# Fitting a minibinder to 8-oxo-dGTP diphosphatase

How can three short helices hold a surface that mixes proline-rich, nonpolar patches with exposed charges? That is the problem at this site on 8-oxo-dGTP diphosphatase from Actinomycetes, where covering carbon risks cutting charged groups off from water.

Target sequence: MRTERVSGNGQDRREPRVVVGAAIIMDGRVLACARSAPPEVAGRWEFPGGKVEPGEIETDALVRECAEELGVRVEIGARLGRDVRMAHGRSVLRVYLARLLHGDEPKALEHSELRWLSAAELDTVPWLPADVPIVAALRPLLASA

Starting 63-residue binder: GLTKEQMKELTKIFKRYLEFADLVRKGEVTEEQRKEHKKIKAFMAEHVEEFQEYLELVAKANQ

In silico complex, binder last:
Amino acid sequence: MRTERVSGNGQDRREPRVVVGAAIIMDGRVLACARSAPPEVAGRWEFPGGKVEPGEIETDALVRECAEELGVRVEIGARLGRDVRMAHGRSVLRVYLARLLHGDEPKALEHSELRWLSAAELDTVPWLPADVPIVAALRPLLASA
Amino acid sequence: GLTKEQMKELTKIFKRYLEFADLVRKGEVTEEQRKEHKKIKAFMAEHVEEFQEYLELVAKANQ
Repeated sequence: MRTERVSGNGQDRREPRVVVGAAIIMDGRVLACARSAPPEVAGRWEFPGGKVEPGEIETDALVRECAEELGVRVEIGARLGRDVRMAHGRSVLRVYLARLLHGDEPKALEHSELRWLSAAELDTVPWLPADVPIVAALRPLLASA
Repeated sequence: GLTKEQMKELTKIFKRYLEFADLVRKGEVTEEQRKEHKKIKAFMAEHVEEFQEYLELVAKANQ
């Protein structure tokens, strides 16, 4: 009789996929990025980032995503806010504070618009629902800078 | 899945959320509107997965 995972829950206990995001800070402002795709999120705003690939370190994934989406190199700092559950718990969003390396200027390589927002300007754009609690955690940090 | 009642409520809340960004840009935000926006953001932060599902369903309905 072939053994089965009848007794175990191993495959059903898979860790959620991690999506990383960067709150890139410069001169008391954060970089916000307007999504161009897919249609359900077009015109909504987010922190740049993406999925962590199998075997990839989260901070390496974030550096890679910032290079791909913005053409910039970043130094990754502390976590911002808490994990935000997505996709019925199959994914979590983790956002890190980040800084641009010397002389780099972000370009909208995948987004429809980029905007540097002060604390007072955070509400001028419609953030994606998953980013709302992260923006709440960010506001006091920007206001004190 | 979201019920019809949930879809109606999320539609109302999300439309109001989007309207607030326009009000801020125009400099037309009252104190009552600012308090309402704070409540909407708190509700969205507690219901992220429901709003994600709502947006996916709206996009499919518009195809």

Nothing here was measured: structures and outcomes alike come from computational prediction. Each candidate carries one edit and is compared with the template, the best design so far.

## 1. A to T at position 21

Problem: Binder A21, in helix 1, rests against target V125. What does threonine do here?

Solution: The edit is predicted to be beneficial and enters the template. T21 touches both V125 and P126, so its branched side chain probably covers more of this target loop.

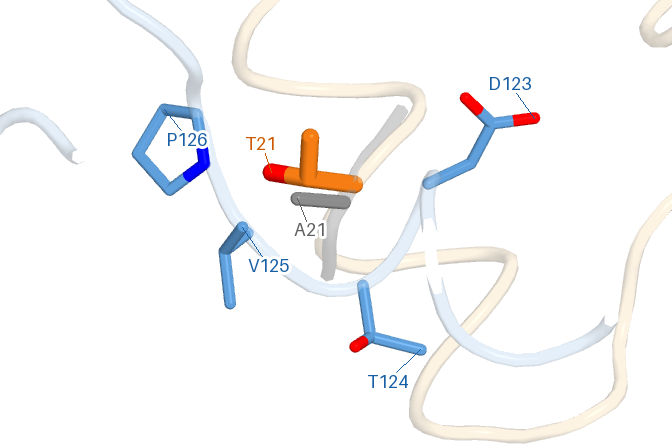
A to T at position 21 beside target D123 to P126, with the old side chain gray, the new one orange and target residues blue. Dashes in these pictures mark polar contacts in a single prediction; only those that persist from model to model count as bonds in the text.

## 2. A to L at position 59

Problem: Binder A59, in helix 3, meets target E40. How does leucine compare?

Solution: This candidate is predicted to bind more weakly and is dropped. L59 finds no lasting contact, and binder E56 moves away from E40. The added bulk may displace the helix end.

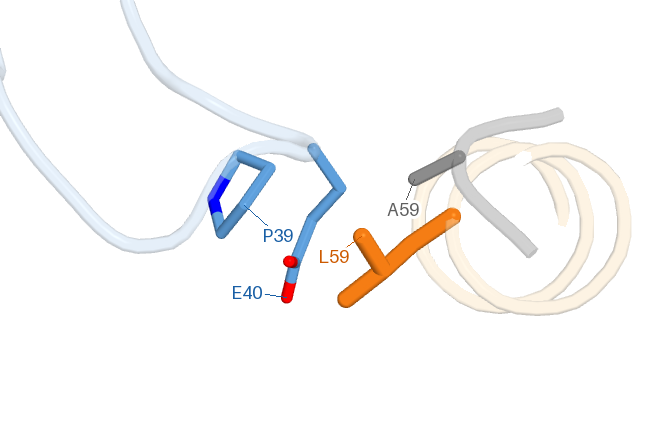
A to L at position 59, with target P39 and E40.

## 3. L to N at position 55

Problem: Binder L55, in helix 3, lies against target P129. What follows from substituting asparagine?

Solution: Weaker binding is predicted, so leucine stays. N55 only grazes target E40, R44 and P129. A shorter, polar side chain probably covers the proline ring poorly.

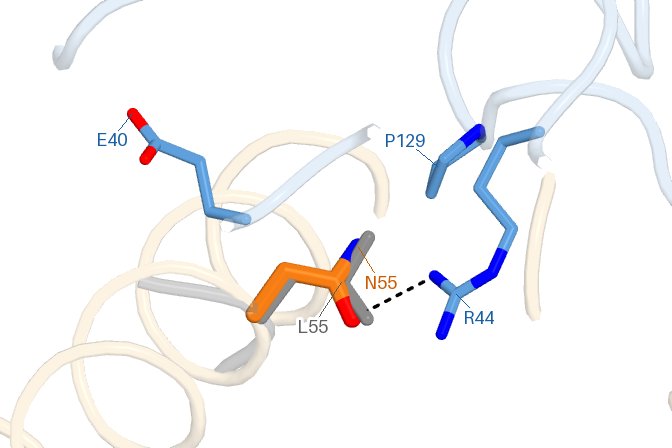
L to N at position 55, with target E40, R44 and P129.

## 4. V to N at position 48

Problem: Binder V48, in helix 3, sits among target V84, P129 and A130. How does asparagine fare?

Solution: The edit is predicted to be strongly deleterious and is discarded. N48 contacts P133 instead, and neighboring contacts rearrange, with binder M44 shifting from target P129 to V132. An amide likely gives up water here without finding hydrogen-bond partners.

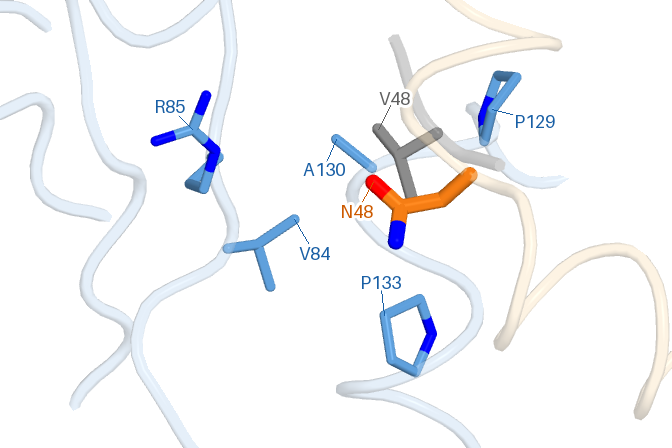
V to N at position 48, with target V84, R85, P129, A130 and P133.

## 5. A to I at position 59

Problem: What happens when isoleucine replaces binder A59, which touches target E40?

Solution: The candidate is predicted to bind more weakly, and alanine remains. I59 reaches target P38 and E40, but binder Q52 loses a hydrogen bond to the backbone of target A87. As with leucine, bulk may shift helix 3.

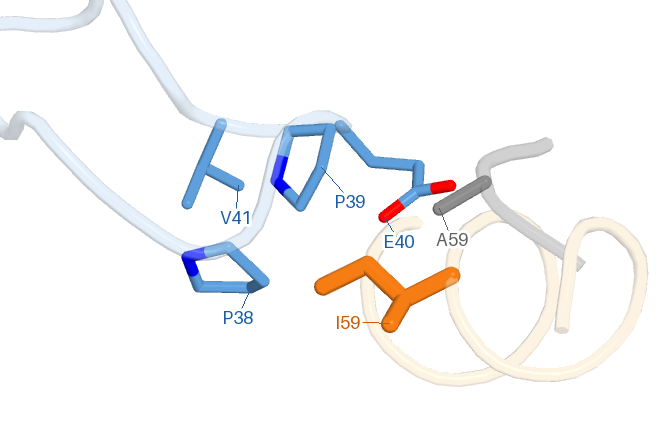
A to I at position 59, with target P38 to V41.

## 6. L to A at position 55

Problem: Binder L55 covers target P129. What is the effect of alanine?

Solution: Much weaker binding is predicted, and the template stands. The binder has no reliable modelled placement, so new contacts cannot be read. Together with asparagine, this suggests the position needs both reach and nonpolar surface.

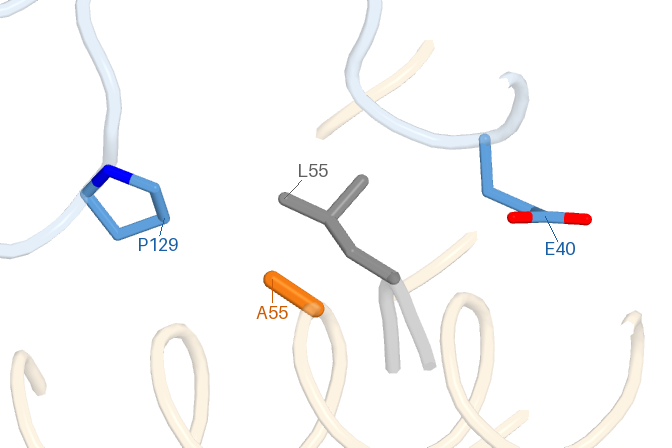
L to A at position 55, with target E40 and P129.

## 7. T to D at position 11

Problem: Binder T11, in helix 1, has no consistent target contact. Does aspartate make a difference?

Solution: This candidate is predicted to bind more tightly and becomes the template. D11 also lacks a stable partner, so contacts do not explain the gain.

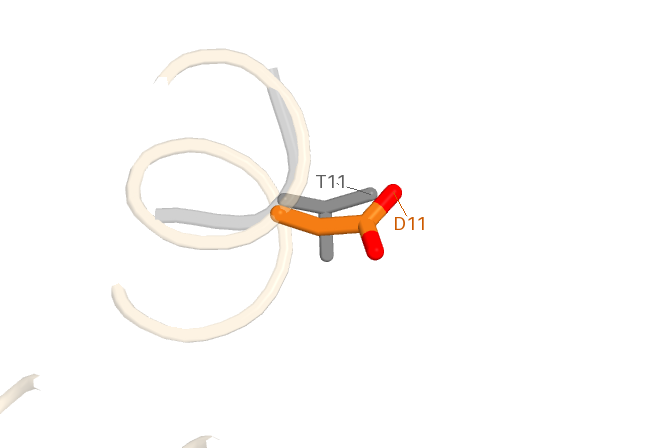
T to D at position 11, with no target residue near enough to draw.

## 8. R to N at position 25

Problem: Binder R25, in helix 1, leans on target T124. What does asparagine change?

Solution: The edit is predicted to be neutral, and arginine is retained. N25 touches T124 and hydrogen-bonds to its backbone. Binder F20, T21 and V24 gain contacts while T21 and H37 lose others, which may balance out.

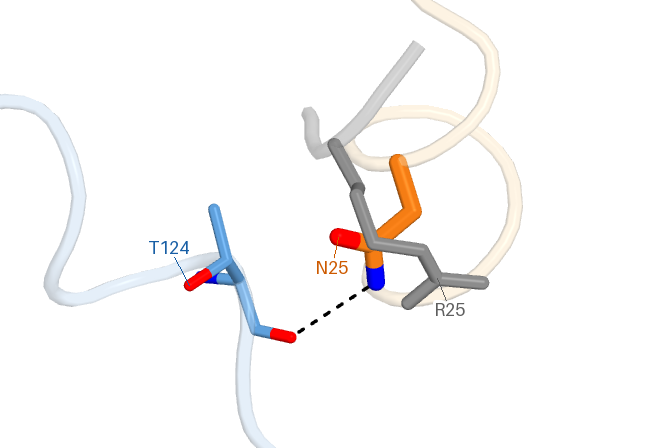
R to N at position 25, with target T124.

## 9. A to G at position 59

Problem: Binder A59 rests on target E40. How does glycine perform?

Solution: Predicted binding is about the same, leaving the template unchanged. G59 scarcely brushes E40, suggesting that staying small matters more than this contact.

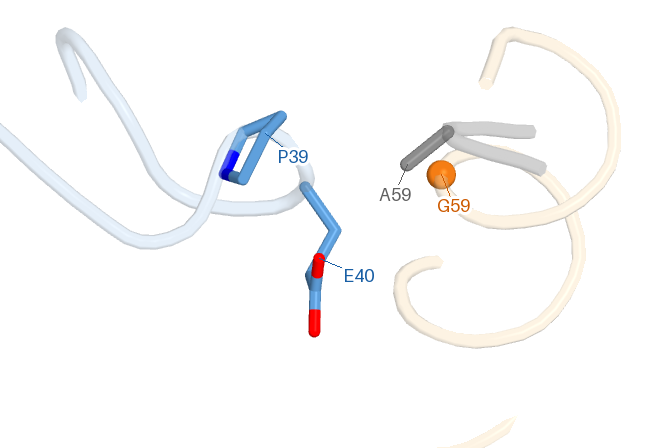
A to G at position 59, with target P39 and E40.

## 10. Q to E at position 52

Problem: Binder Q52, in helix 3, contacts target M86 and hydrogen-bonds to the A87 backbone. What does glutamate do?

Solution: A neutral effect is predicted, so glutamine stays. E52 preserves both interactions, probably through its similar shape, although binder M44 loses target P129.

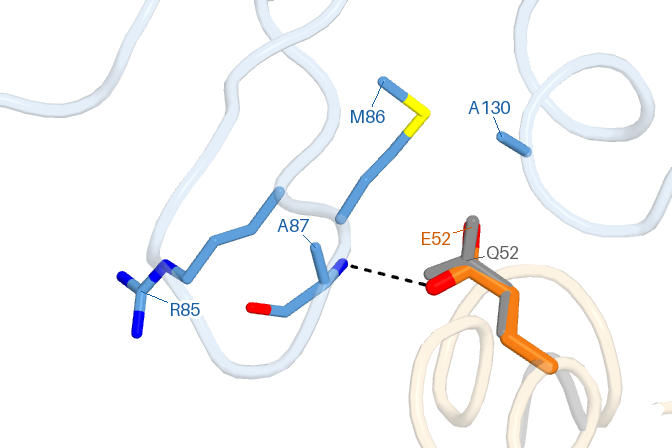
Q to E at position 52, with target R85, M86, A87 and A130.

## 11. L to Y at position 18

Problem: Binder L18, in helix 1, sits against target P126. How does tyrosine compare?

Solution: The candidate is predicted to bind far more weakly and is set aside. Y18 touches target R44 and P126, but binder E49 loses hydrogen bonds to the backbone of target H88 and G89. The rigid ring may tilt the whole binder.

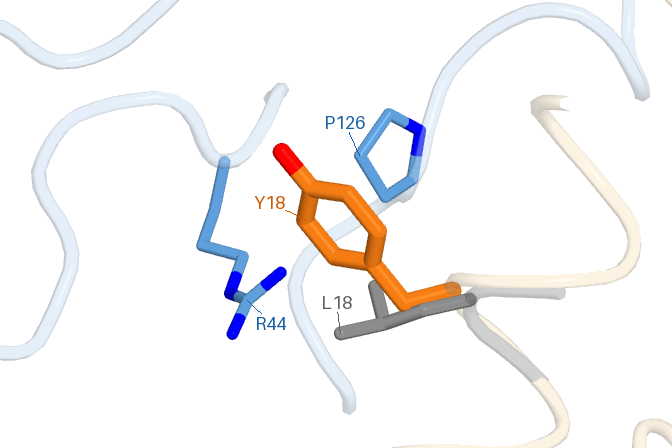
L to Y at position 18, with target R44 and P126.

## 12. F to D at position 14

Problem: Binder F14, in helix 1, lies against target R44. What comes of substituting aspartate?

Solution: The edit is predicted to be beneficial and is carried forward. D14 forms a salt bridge with R44, while binder M44 loses target P129. Charge pairing apparently suits this arginine better than an aromatic ring does.

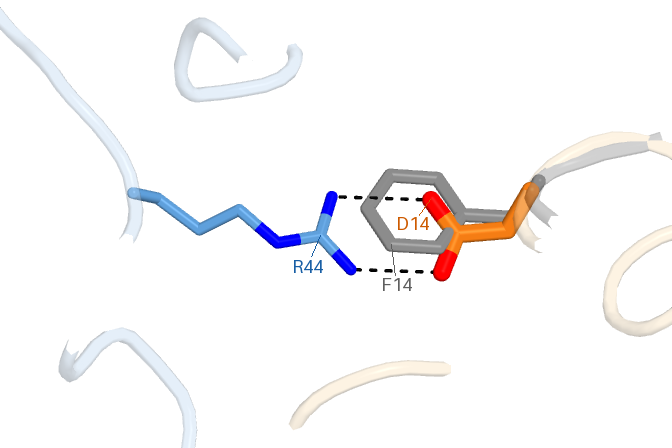
F to D at position 14, with target R44.

## 13. Q to E at position 52

Problem: With D14 in the template, binder Q52 still engages target M86 and the A87 backbone. How does glutamate fare now?

Solution: It is again predicted to be neutral and is not adopted. Both interactions persist, though binder L18 loses contact with target R44. Charge seems to matter little here.

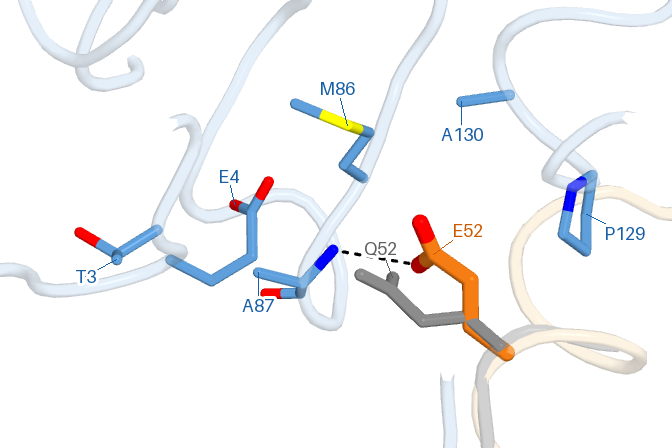
Q to E at position 52, with target M86, A87, P129 and A130 among the residues drawn.

## 14. T to D at position 21

Problem: Binder T21 spans target V125 and P126. What does aspartate do here?

Solution: The edit is predicted to be deleterious, so threonine remains. D21 keeps only P126, binder V24 shifts from target D123 to T124, and binder Q52 loses its hydrogen bond to target A87. A carboxylate probably suits this nonpolar patch poorly.

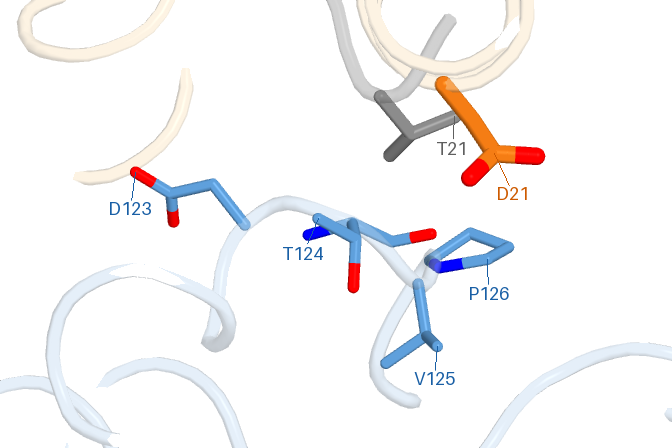
T to D at position 21, with target D123 to P126.

## 15. E to Y at position 53

Problem: Binder E53, in helix 3, only skims target H88. What is the effect of tyrosine?

Solution: Little change in binding is predicted, and the template stands. Y53 settles against H88, but binder E49 loses its target M86 contact and its hydrogen bond to the H88 backbone, perhaps cancelling the gain.

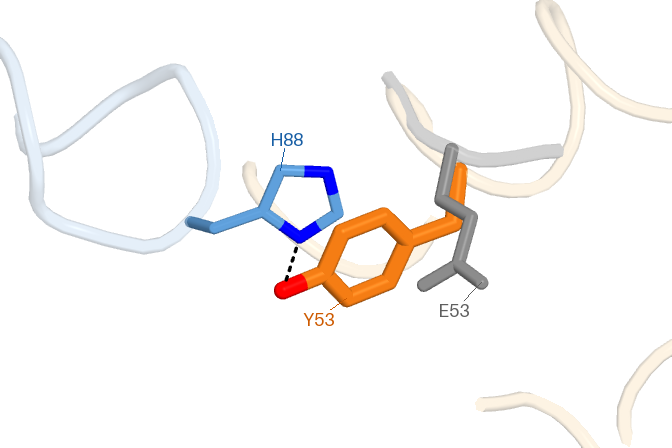
E to Y at position 53, with target H88.

## 16. L to M at position 18

Problem: Binder L18 now touches target R44 and P126. How does methionine compare?

Solution: The edit is predicted to be neutral, and leucine is kept. M18 makes the same contacts, suggesting that a flexible nonpolar chain fits where tyrosine's ring does not.

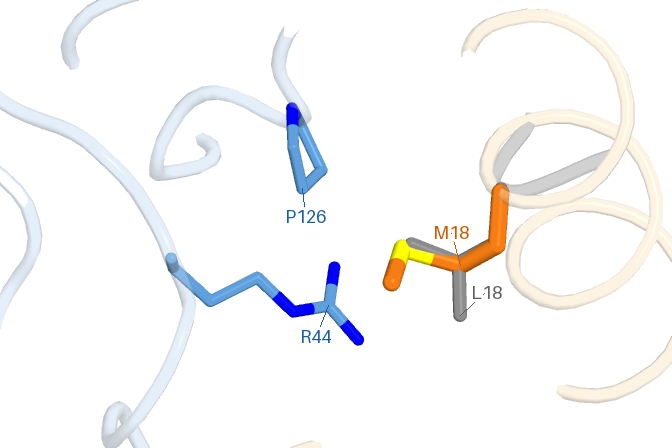
L to M at position 18, with target R44 and P126.

## What the target wants from a binder

The best design carries T to D at position 11, F to D at position 14 and A to T at position 21. It is predicted to bind much more tightly than the starting binder, with a confidently modelled interface.

Final binder: GLTKEQMKELDKIDKRYLEFTDLVRKGEVTEEQRKEHKKIKAFMAEHVEEFQEYLELVAKANQ

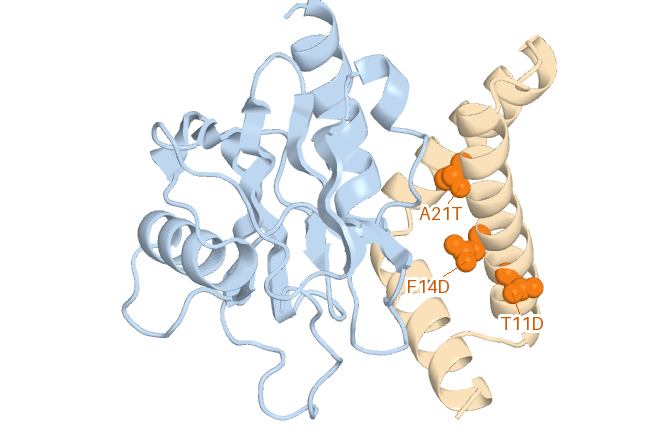
The final complex, with the target pale blue, the binder pale orange and side chains that differ from the start as orange spheres.

The predictions favor a nonpolar center, with binder V48 and L55 around target P129. In helix 1, they favor leucine or methionine at position 18 and threonine at 21 against target P126, plus aspartate at 14 opposite target R44. Aspartate at 11 is also favored, for unclear reasons.

Binder Y17 hydrogen-bonds to the target W127 backbone, and binder K41 and E49 form salt bridges with target D123 and R85, respectively, though these positions remain untested. Binder positions 25, 52 and 53 tolerate the alternatives tried.

On the binder, the predictions argue against asparagine at 48, short or polar side chains at 55, tyrosine at 18, aspartate at 21 and bulky side chains at 59.